Tuning a minibinder against BolA-like protein 3

The target is BolA-like protein 3: MSTSCTCIGCISPLQRCLSTQTDGEVRIAKVLREKFPSASSLKVTDISGGCGAMYEIHIESSEFQGKKTVQQHQLVNQALKEEIQGMHGLRIFTGVPNQ

The starting binder has 94 residues: DKNKKSKETAQIIIDYLKILLDNAEGHEVIQINLPDDLEEEIDDLEKEDLEKIIDLLEKLIKKIEKKDDKKKKFAKDFIEKAEKLIEKIKKKIQ

Modelled complex:
Amino acid sequence: MSTSCTCIGCISPLQRCLSTQTDGEVRIAKVLREKFPSASSLKVTDISGGCGAMYEIHIESSEFQGKKTVQQHQLVNQALKEEIQGMHGLRIFTGVPNQ
Amino acid sequence: DKNKKSKETAQIIIDYLKILLDNAEGHEVIQINLPDDLEEEIDDLEKEDLEKIIDLLEKLIKKIEKKDDKKKKFAKDFIEKAEKLIEKIKKKIQ
Repeated sequence: MSTSCTCIGCISPLQRCLSTQTDGEVRIAKVLREKFPSASSLKVTDISGGCGAMYEIHIESSEFQGKKTVQQHQLVNQALKEEIQGMHGLRIFTGVPNQ
Repeated sequence: DKNKKSKETAQIIIDYLKILLDNAEGHEVIQINLPDDLEEEIDDLEKEDLEKIIDLLEKLIKKIEKKDDKKKKFAKDFIEKAEKLIEKIKKKIQ
């Protein structure tokens, strides 16, 4: 008997779906990658359970170096000005790589 | 030169808070966290600018409190930090 990792208890559709980005997460990440092409870290998470209503964004980019956090958040808001119209809530975390 | 830099900092904060307020009114989008450096950035601002910041923060809190309970729950951290910032500013300009 080879591997038995195919047992039913190990495979849940919900667990596999949790690793898959929603269309909204993909769209927002694409826009952020285009606006911040040198971002060293970028993560967009739908925090509304997949409904596309609430997003949490983590982005690290050298473009933020020397800027106040308020300015960094402002840049993210400007980058997403069209995508914001489809949201109800937004949480933003910004950082500078290898500070 | 410090007055010029203080005014530039104040304008950056005021412009950002106006963007958040416009998002809340025009798009019904709630920013659910405040930048961490706001408390440090207000230390050197003039009274006139601090009063504008309080007004904008209070307007933001009112917009969030009018939302349904689910949206308010997501913005609880924003409201707490905004109220603490308002309290700090009011003590400073007394």

The site combines a helical face (target Thr69 to Lys81) with a strand edge (target Gly89 to Ile92). The binder's first helix lies on that face, its loop around Ile30 and Ile32 pairs with the strand, and its second helix meets target Lys68 and Thr69. All structures and binding effects here are computed estimates, not measurements. Mutations are always in the binder.

Round 1 makes Gly26Asn at the end of the first helix and Glu28Gln in the loop. Gly26 has no stable contact, and Glu28 grazes target Met87 and His88. In summary, the prediction is an improvement, and this becomes the current lead. Neither new residue adds a contact, but binder Tyr16 now hydrogen bonds to target Asn77, and binder Gln31 to the backbone of target Leu90. The benefit may be indirect, through a better seated loop.

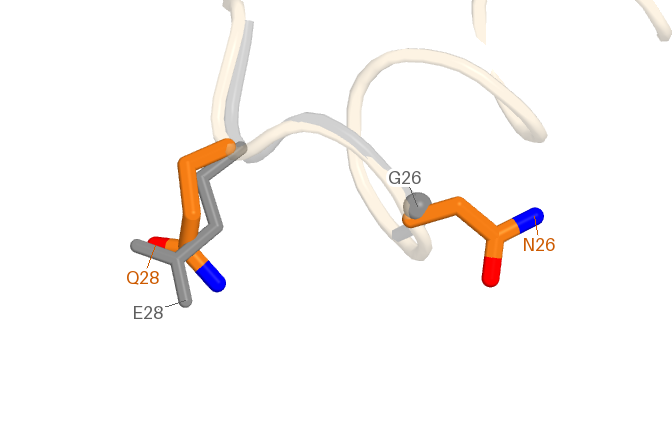
Glu28Gln and Gly26Asn, with old side chains gray and new ones orange; target residues, blue in close-ups, are too distant to appear here. Each close-up shows one of several predicted models, with close polar atoms joined by dashes; some don't hold up in repeat predictions, and the text doesn't count them.

Round 2 makes two loop mutations, Gln28Trp and Pro35Gln. Gln28 grazes target Met87 and His88, while Pro35 nestles against target Thr69, Val70 and His73. The pair is predicted to be unfavorable for binding. Trp28 rests on His88, but Gln35 holds nothing, and the loop loses contacts with the strand. Giving up proline's compact, rigid ring is a plausible cause.

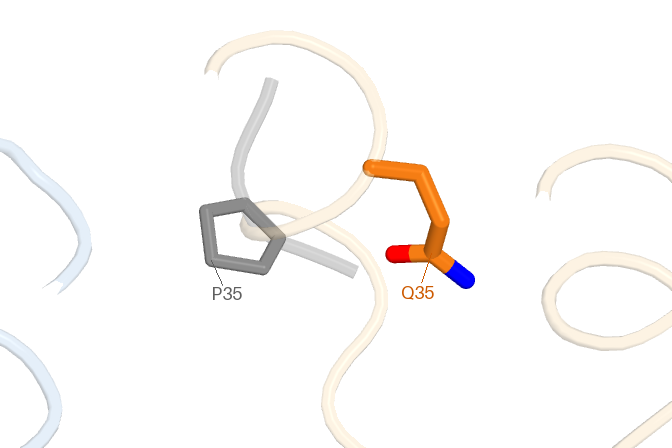
Pro35Gln, with the old binder overlaid on the new pose and no target residue near enough to draw.

Round 3 tries Ile13Tyr in the first helix and Glu41Asp in the second. Ile13 brushes target Val70, and Glu41 lies against target Lys68 in a salt bridge. Modelled binding deteriorates versus the current lead. Tyr13 presses on Val70 and Asp41 keeps only the salt bridge, while the first helix loses contacts with target Lys68, Gln74 and Asn77. The bulky ring may be nudging that helix aside.

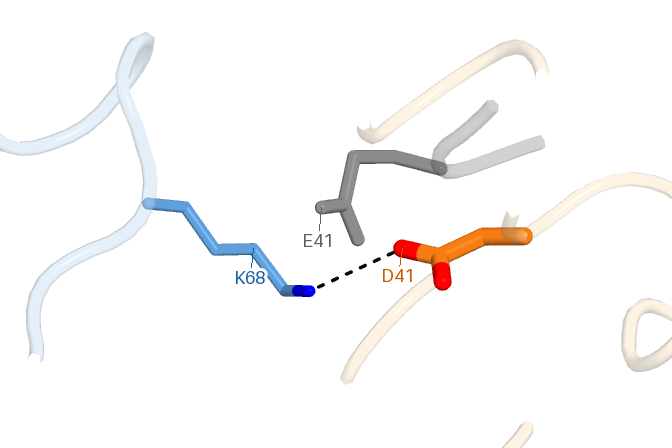
Glu41Asp beside target Lys68.

Round 4 combines Leu38Lys in the second helix with Phe74Leu in the fourth. Leu38 skims target Val70, and Phe74 rests on target Met54. The variant is expected to lose affinity. Leu74 still reaches Met54, but Lys38 finds no partner. A charge may be a poor replacement for leucine so near the nonpolar Val70.

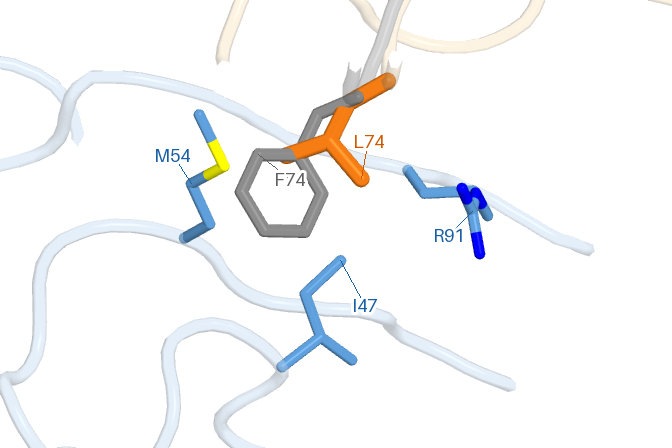
Phe74Leu with target Ile47, Met54 and Arg91.

Round 5 makes Leu20Phe in the first helix and Asp36Met in the second, where the old residues lightly touch target Asn77 and Thr69, respectively. The computed result is a large setback. Neither replacement holds a contact, and the contacts gained in round 1 vanish. That hardly explains so large a drop, though the binder's own packing may be disturbed.

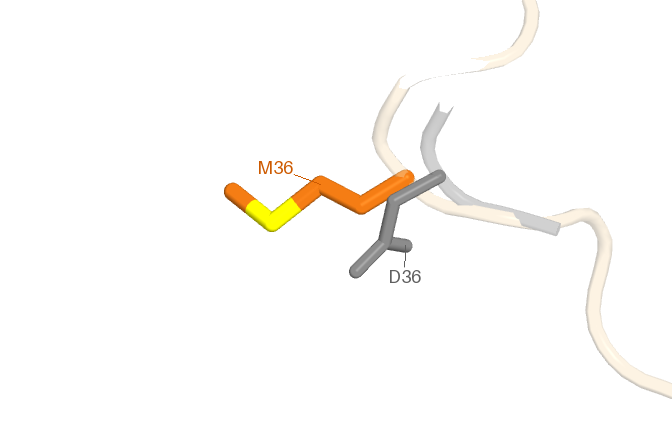
Asp36Met, with no target residue close enough to show.

Round 6 tests Gln28Phe and Ile32Asn in the loop. Gln28 grazes target Met87 and His88; Ile32 lies along target Gly89, Leu90 and Arg91. The pair is predicted to be neutral for binding, so the lead stays. Phe28 remains peripheral, while Asn32 keeps the backbone hydrogen bond to Leu90 and adds a bond to Arg91. Main-chain pairing probably explains why a polar side chain is tolerated here.

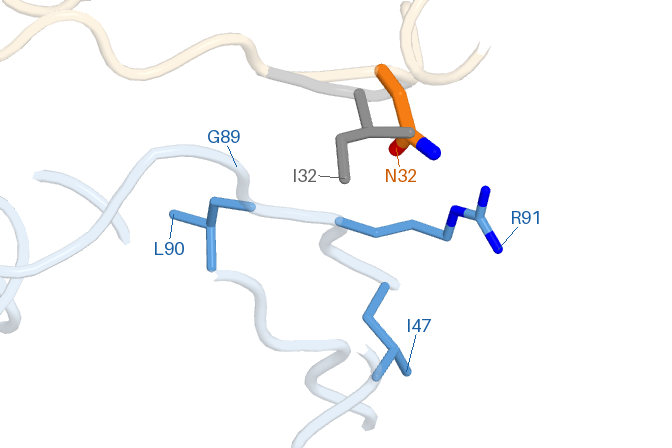
Ile32Asn with target Ile47, Gly89, Leu90 and Arg91.

Round 7 pairs Asp15Gly in the first helix with Phe74Leu. Asp15 just reaches target Gln74, and binder Phe74 sits on target Met54. Modelled binding holds steady, and neither mutation is kept. Gly15 makes no contact and Leu74 again meets Met54. This points toward Leu38Lys as the trouble in round 4, although it is never tested alone.

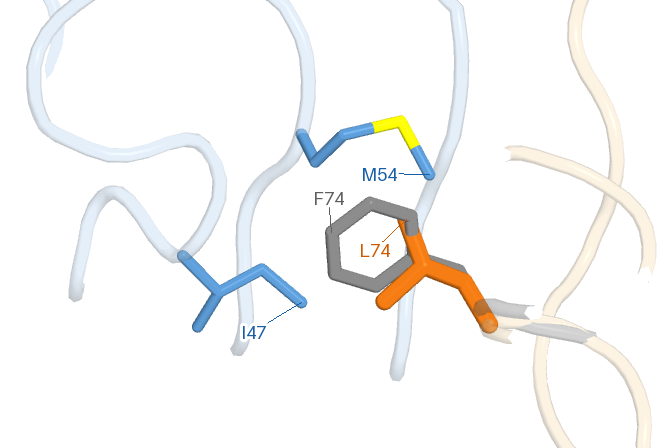
Phe74Leu with target Ile47 and Met54.

Round 8 makes Leu20Lys and, in the loop, His27Ala. Leu20 brushes target Asn77, and His27 leans on target Gln85. The variant is predicted to lose affinity. Both positions let go, and the first helix loses packing against target Val70 and His73. Both variants that replace Leu20 fare badly, so it may support that helix, but each carries a second mutation.

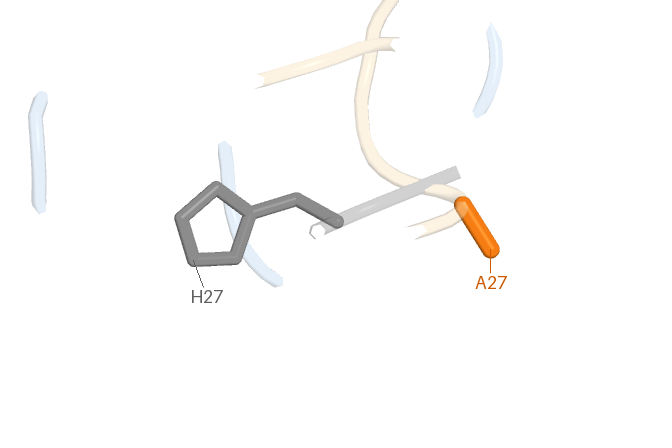
His27Ala, with the old binder overlaid on the new pose and no target residue within drawing range.

Round 9 introduces Val29Pro in the loop and Asp37Glu in the second helix. Val29 touches target Ile84 and Met87, while Asp37 hydrogen bonds to both the side chain and backbone of target Thr69. In summary, the prediction is an improvement, and both mutations join the lead. Pro29 sits against target Ile84 and Leu90, and Glu37 keeps the side-chain bond. Target Lys81 gains a salt bridge with binder Asp22 and packing from binder Asn23 and Gln28, although the Tyr16 bond to target Asn77 goes. Proline may stiffen the loop in a shape that suits this hydrophobic patch.

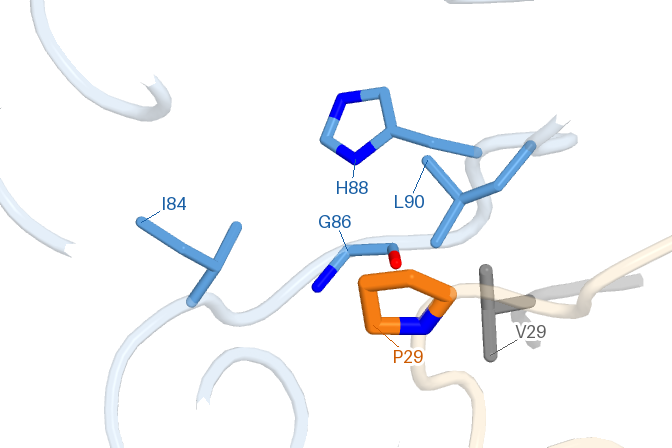
Val29Pro with target Ile84, Gly86, His88 and Leu90, the old binder overlaid on the new pose.

Round 10 tries Ile12Lys in the first helix and Pro29Lys. Ile12 contacts target Gln71, and Pro29 covers target Ile84 and Leu90. The pair is predicted to be strongly unfavorable. No reliable bound arrangement emerges, so there are no new contacts to read. Plausibly, one lysine puts a charge on the hydrophobic patch while the other approaches target Lys68.

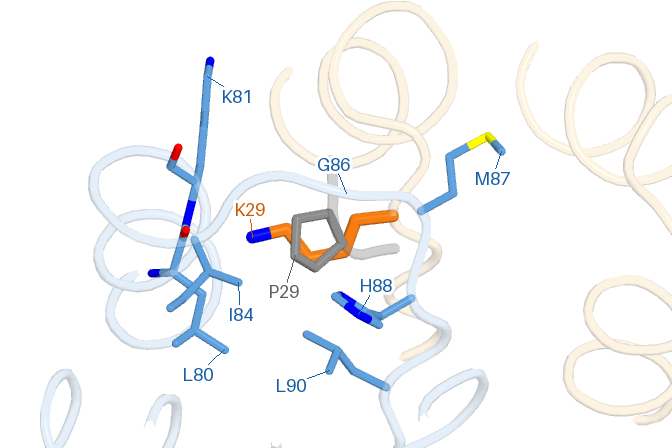
Pro29Lys, overlaid on the earlier design's pose, with target Leu80, Lys81, Ile84, Gly86, Met87, His88 and Leu90.

Round 11 makes Ile13Thr and Glu37Arg. Ile13 skims target Val70, and Glu37 hydrogen bonds to target Thr69. Computed binding deteriorates versus the current lead. Thr13 still skims Val70, and Arg37 touches Thr69 without the bond. The salt bridge to target Lys81 also goes. A positive charge may be unwelcome so close to target Lys68.

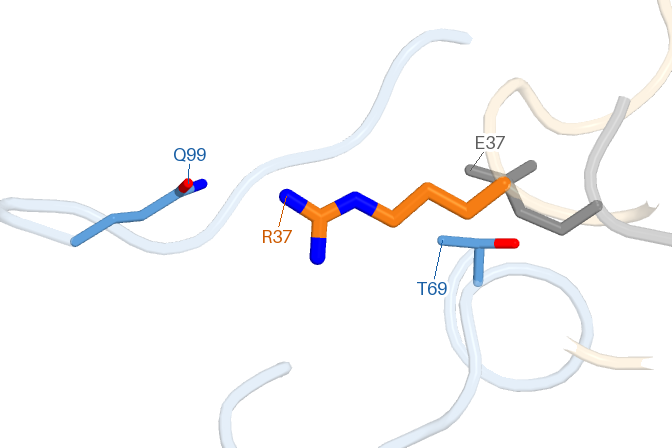
Glu37Arg with target Thr69 and Gln99.

Round 12 tests Asn23Ala in the first helix and His27Lys. In the current lead, Asn23 touches target Lys81, while His27 rests on target Met87 and shares a backbone hydrogen bond with target Gly86. The variant is expected to keep about the same affinity and is not adopted. Ala23 loses its contact, but Lys27 preserves both of histidine's, which suggests that neither needs the ring.

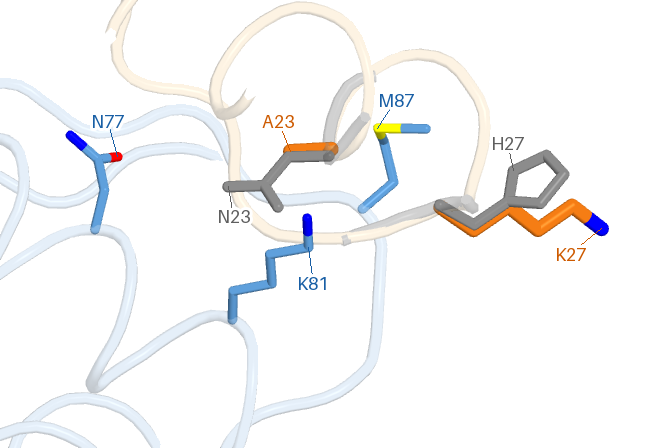
His27Lys and Asn23Ala with target Asn77, Lys81 and Met87.

Round 13 combines Ile30Lys and Glu41Lys. Ile30 pairs with the backbone of target His88 and Leu90, and Glu41 now only grazes target Lys68 and Val70. The prediction is a large setback. The binder cannot be placed with confidence, so any reason is conjecture. Lys30 may unsettle the pairing segment, and Lys41 may repel Lys68.

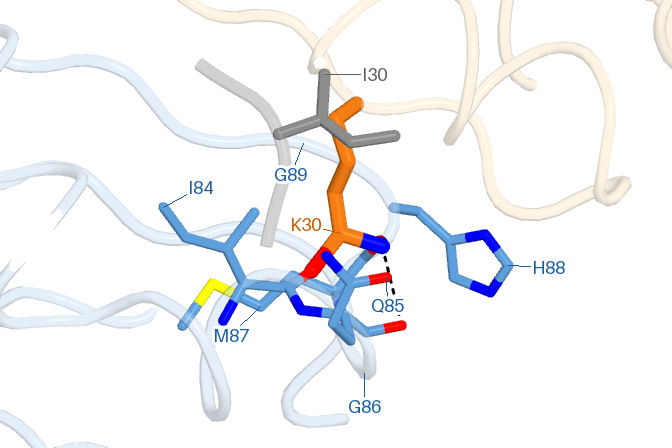
Ile30Lys with target Ile84 through Gly89.

Round 14 makes Gln31Pro in the loop and Lys71Tyr in the fourth helix. Gln31 hydrogen bonds to target His73 and Asn77, and Lys71 to the backbone of target Met87. The pair is modelled as strongly unfavorable. Tyr71 finds target Met54 and His88, while Pro31 touches target Asn77 and Ile92 without hydrogen bonding. Binder Ile30 also loses its backbone bond to His88. Proline lacks an amide hydrogen and restricts the backbone, so it probably distorts the pairing.

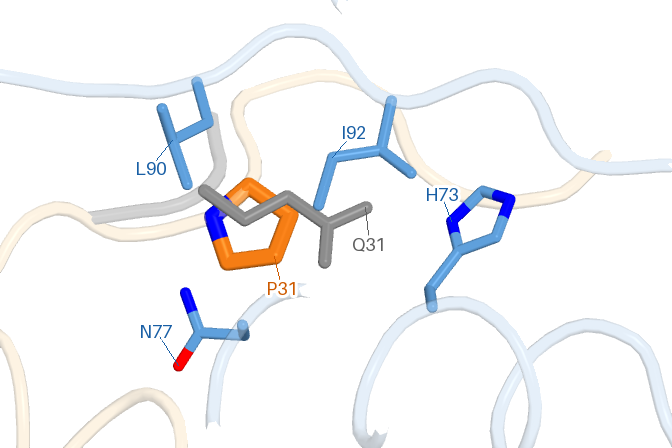
Gln31Pro with target His73, Asn77, Leu90 and Ile92.

Round 15 tries Ile30Val and Ile32Leu. Both isoleucines pair with the target backbone, and Ile32 also touches target Met54 and Arg91. Predicted binding improves over the current lead, and both mutations are kept. The backbone bonds survive, and Leu32 stays on Met54 but leaves Arg91. Binder Phe74 now meets Arg91, and binder Lys71 meets target Ala53 and Met54. The reshaped side chains may let the fourth helix settle closer.

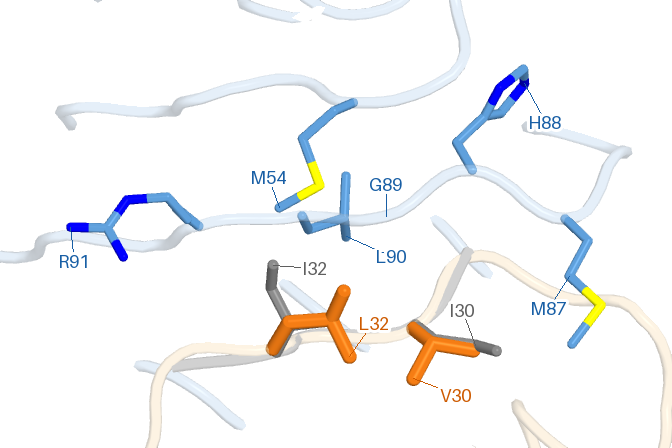
Ile30Val and Ile32Leu with target Met54 and Met87 through Arg91.

Round 16 makes Asp15Ser and Pro29Ser. Asp15 brushes target Gln74, and Pro29 lies on target Ile84 and Leu90. The variant is expected to roughly match the lead's affinity and is not carried forward. Ser15 hydrogen bonds to Gln74 and Ser29 to the backbone of target Met87, but binder Asp22 loses its salt bridge and binder Gln31 its hydrogen bonds. The gains and losses may cancel.

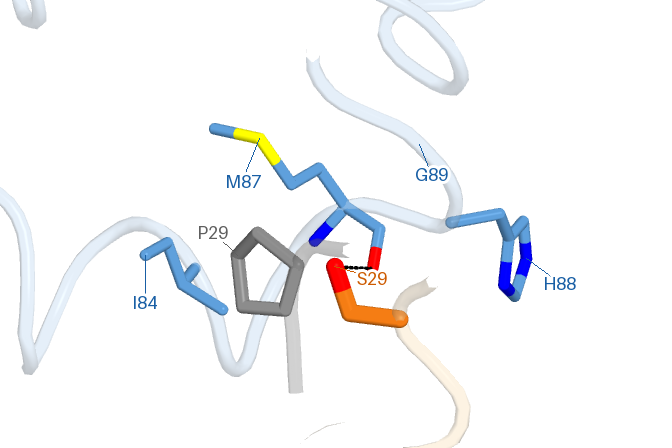
Pro29Ser with target Ile84, Met87, His88 and Gly89, the old binder overlaid on the new pose.

The best design comes from round 15 and is predicted to bind far better than the start. It carries Gly26Asn, Glu28Gln, Val29Pro, Ile30Val, Ile32Leu and Asp37Glu: DKNKKSKETAQIIIDYLKILLDNAENHQPVQLNLPDELEEEIDDLEKEDLEKIIDLLEKLIKKIEKKDDKKKKFAKDFIEKAEKLIEKIKKKIQ

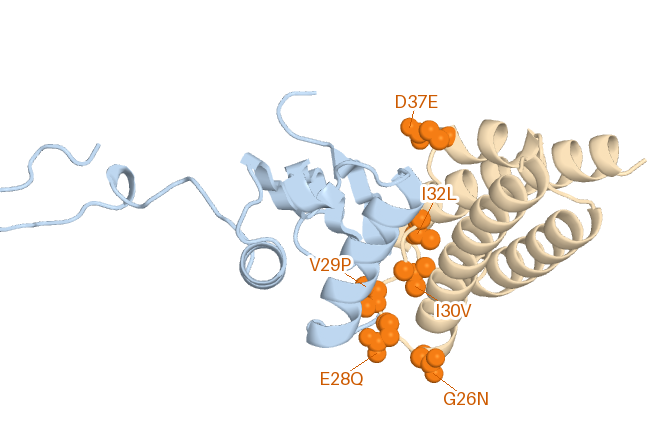
The final complex, with the target pale blue, the binder pale orange and side chains that differ from the start as orange spheres.

Overall, the predictions favor a binder loop that pairs with target His88 and Leu90 through the backbone at positions 30 and 32. Valine and leucine do best there together, flanking a glutamine that hydrogen bonds to target His73 and Asn77. Proline suits position 29, over target Ile84 and Leu90, though serine is tolerated. It also suits position 35, against target Thr69, Val70 and His73.

Around that loop, the favored design sets Ile12, Tyr16 and Ile19 on the target's helical face, Asp22 by target Lys81, an acidic residue 37 by target Thr69, and a hydrophobic residue 74 on target Met54. Since mutations come in pairs, individual blame is uncertain, but the predictions argue against proline at 31, replacing Leu20 or Pro35, and positive charges at binder positions 12, 29, 30, 37, 38 and 41.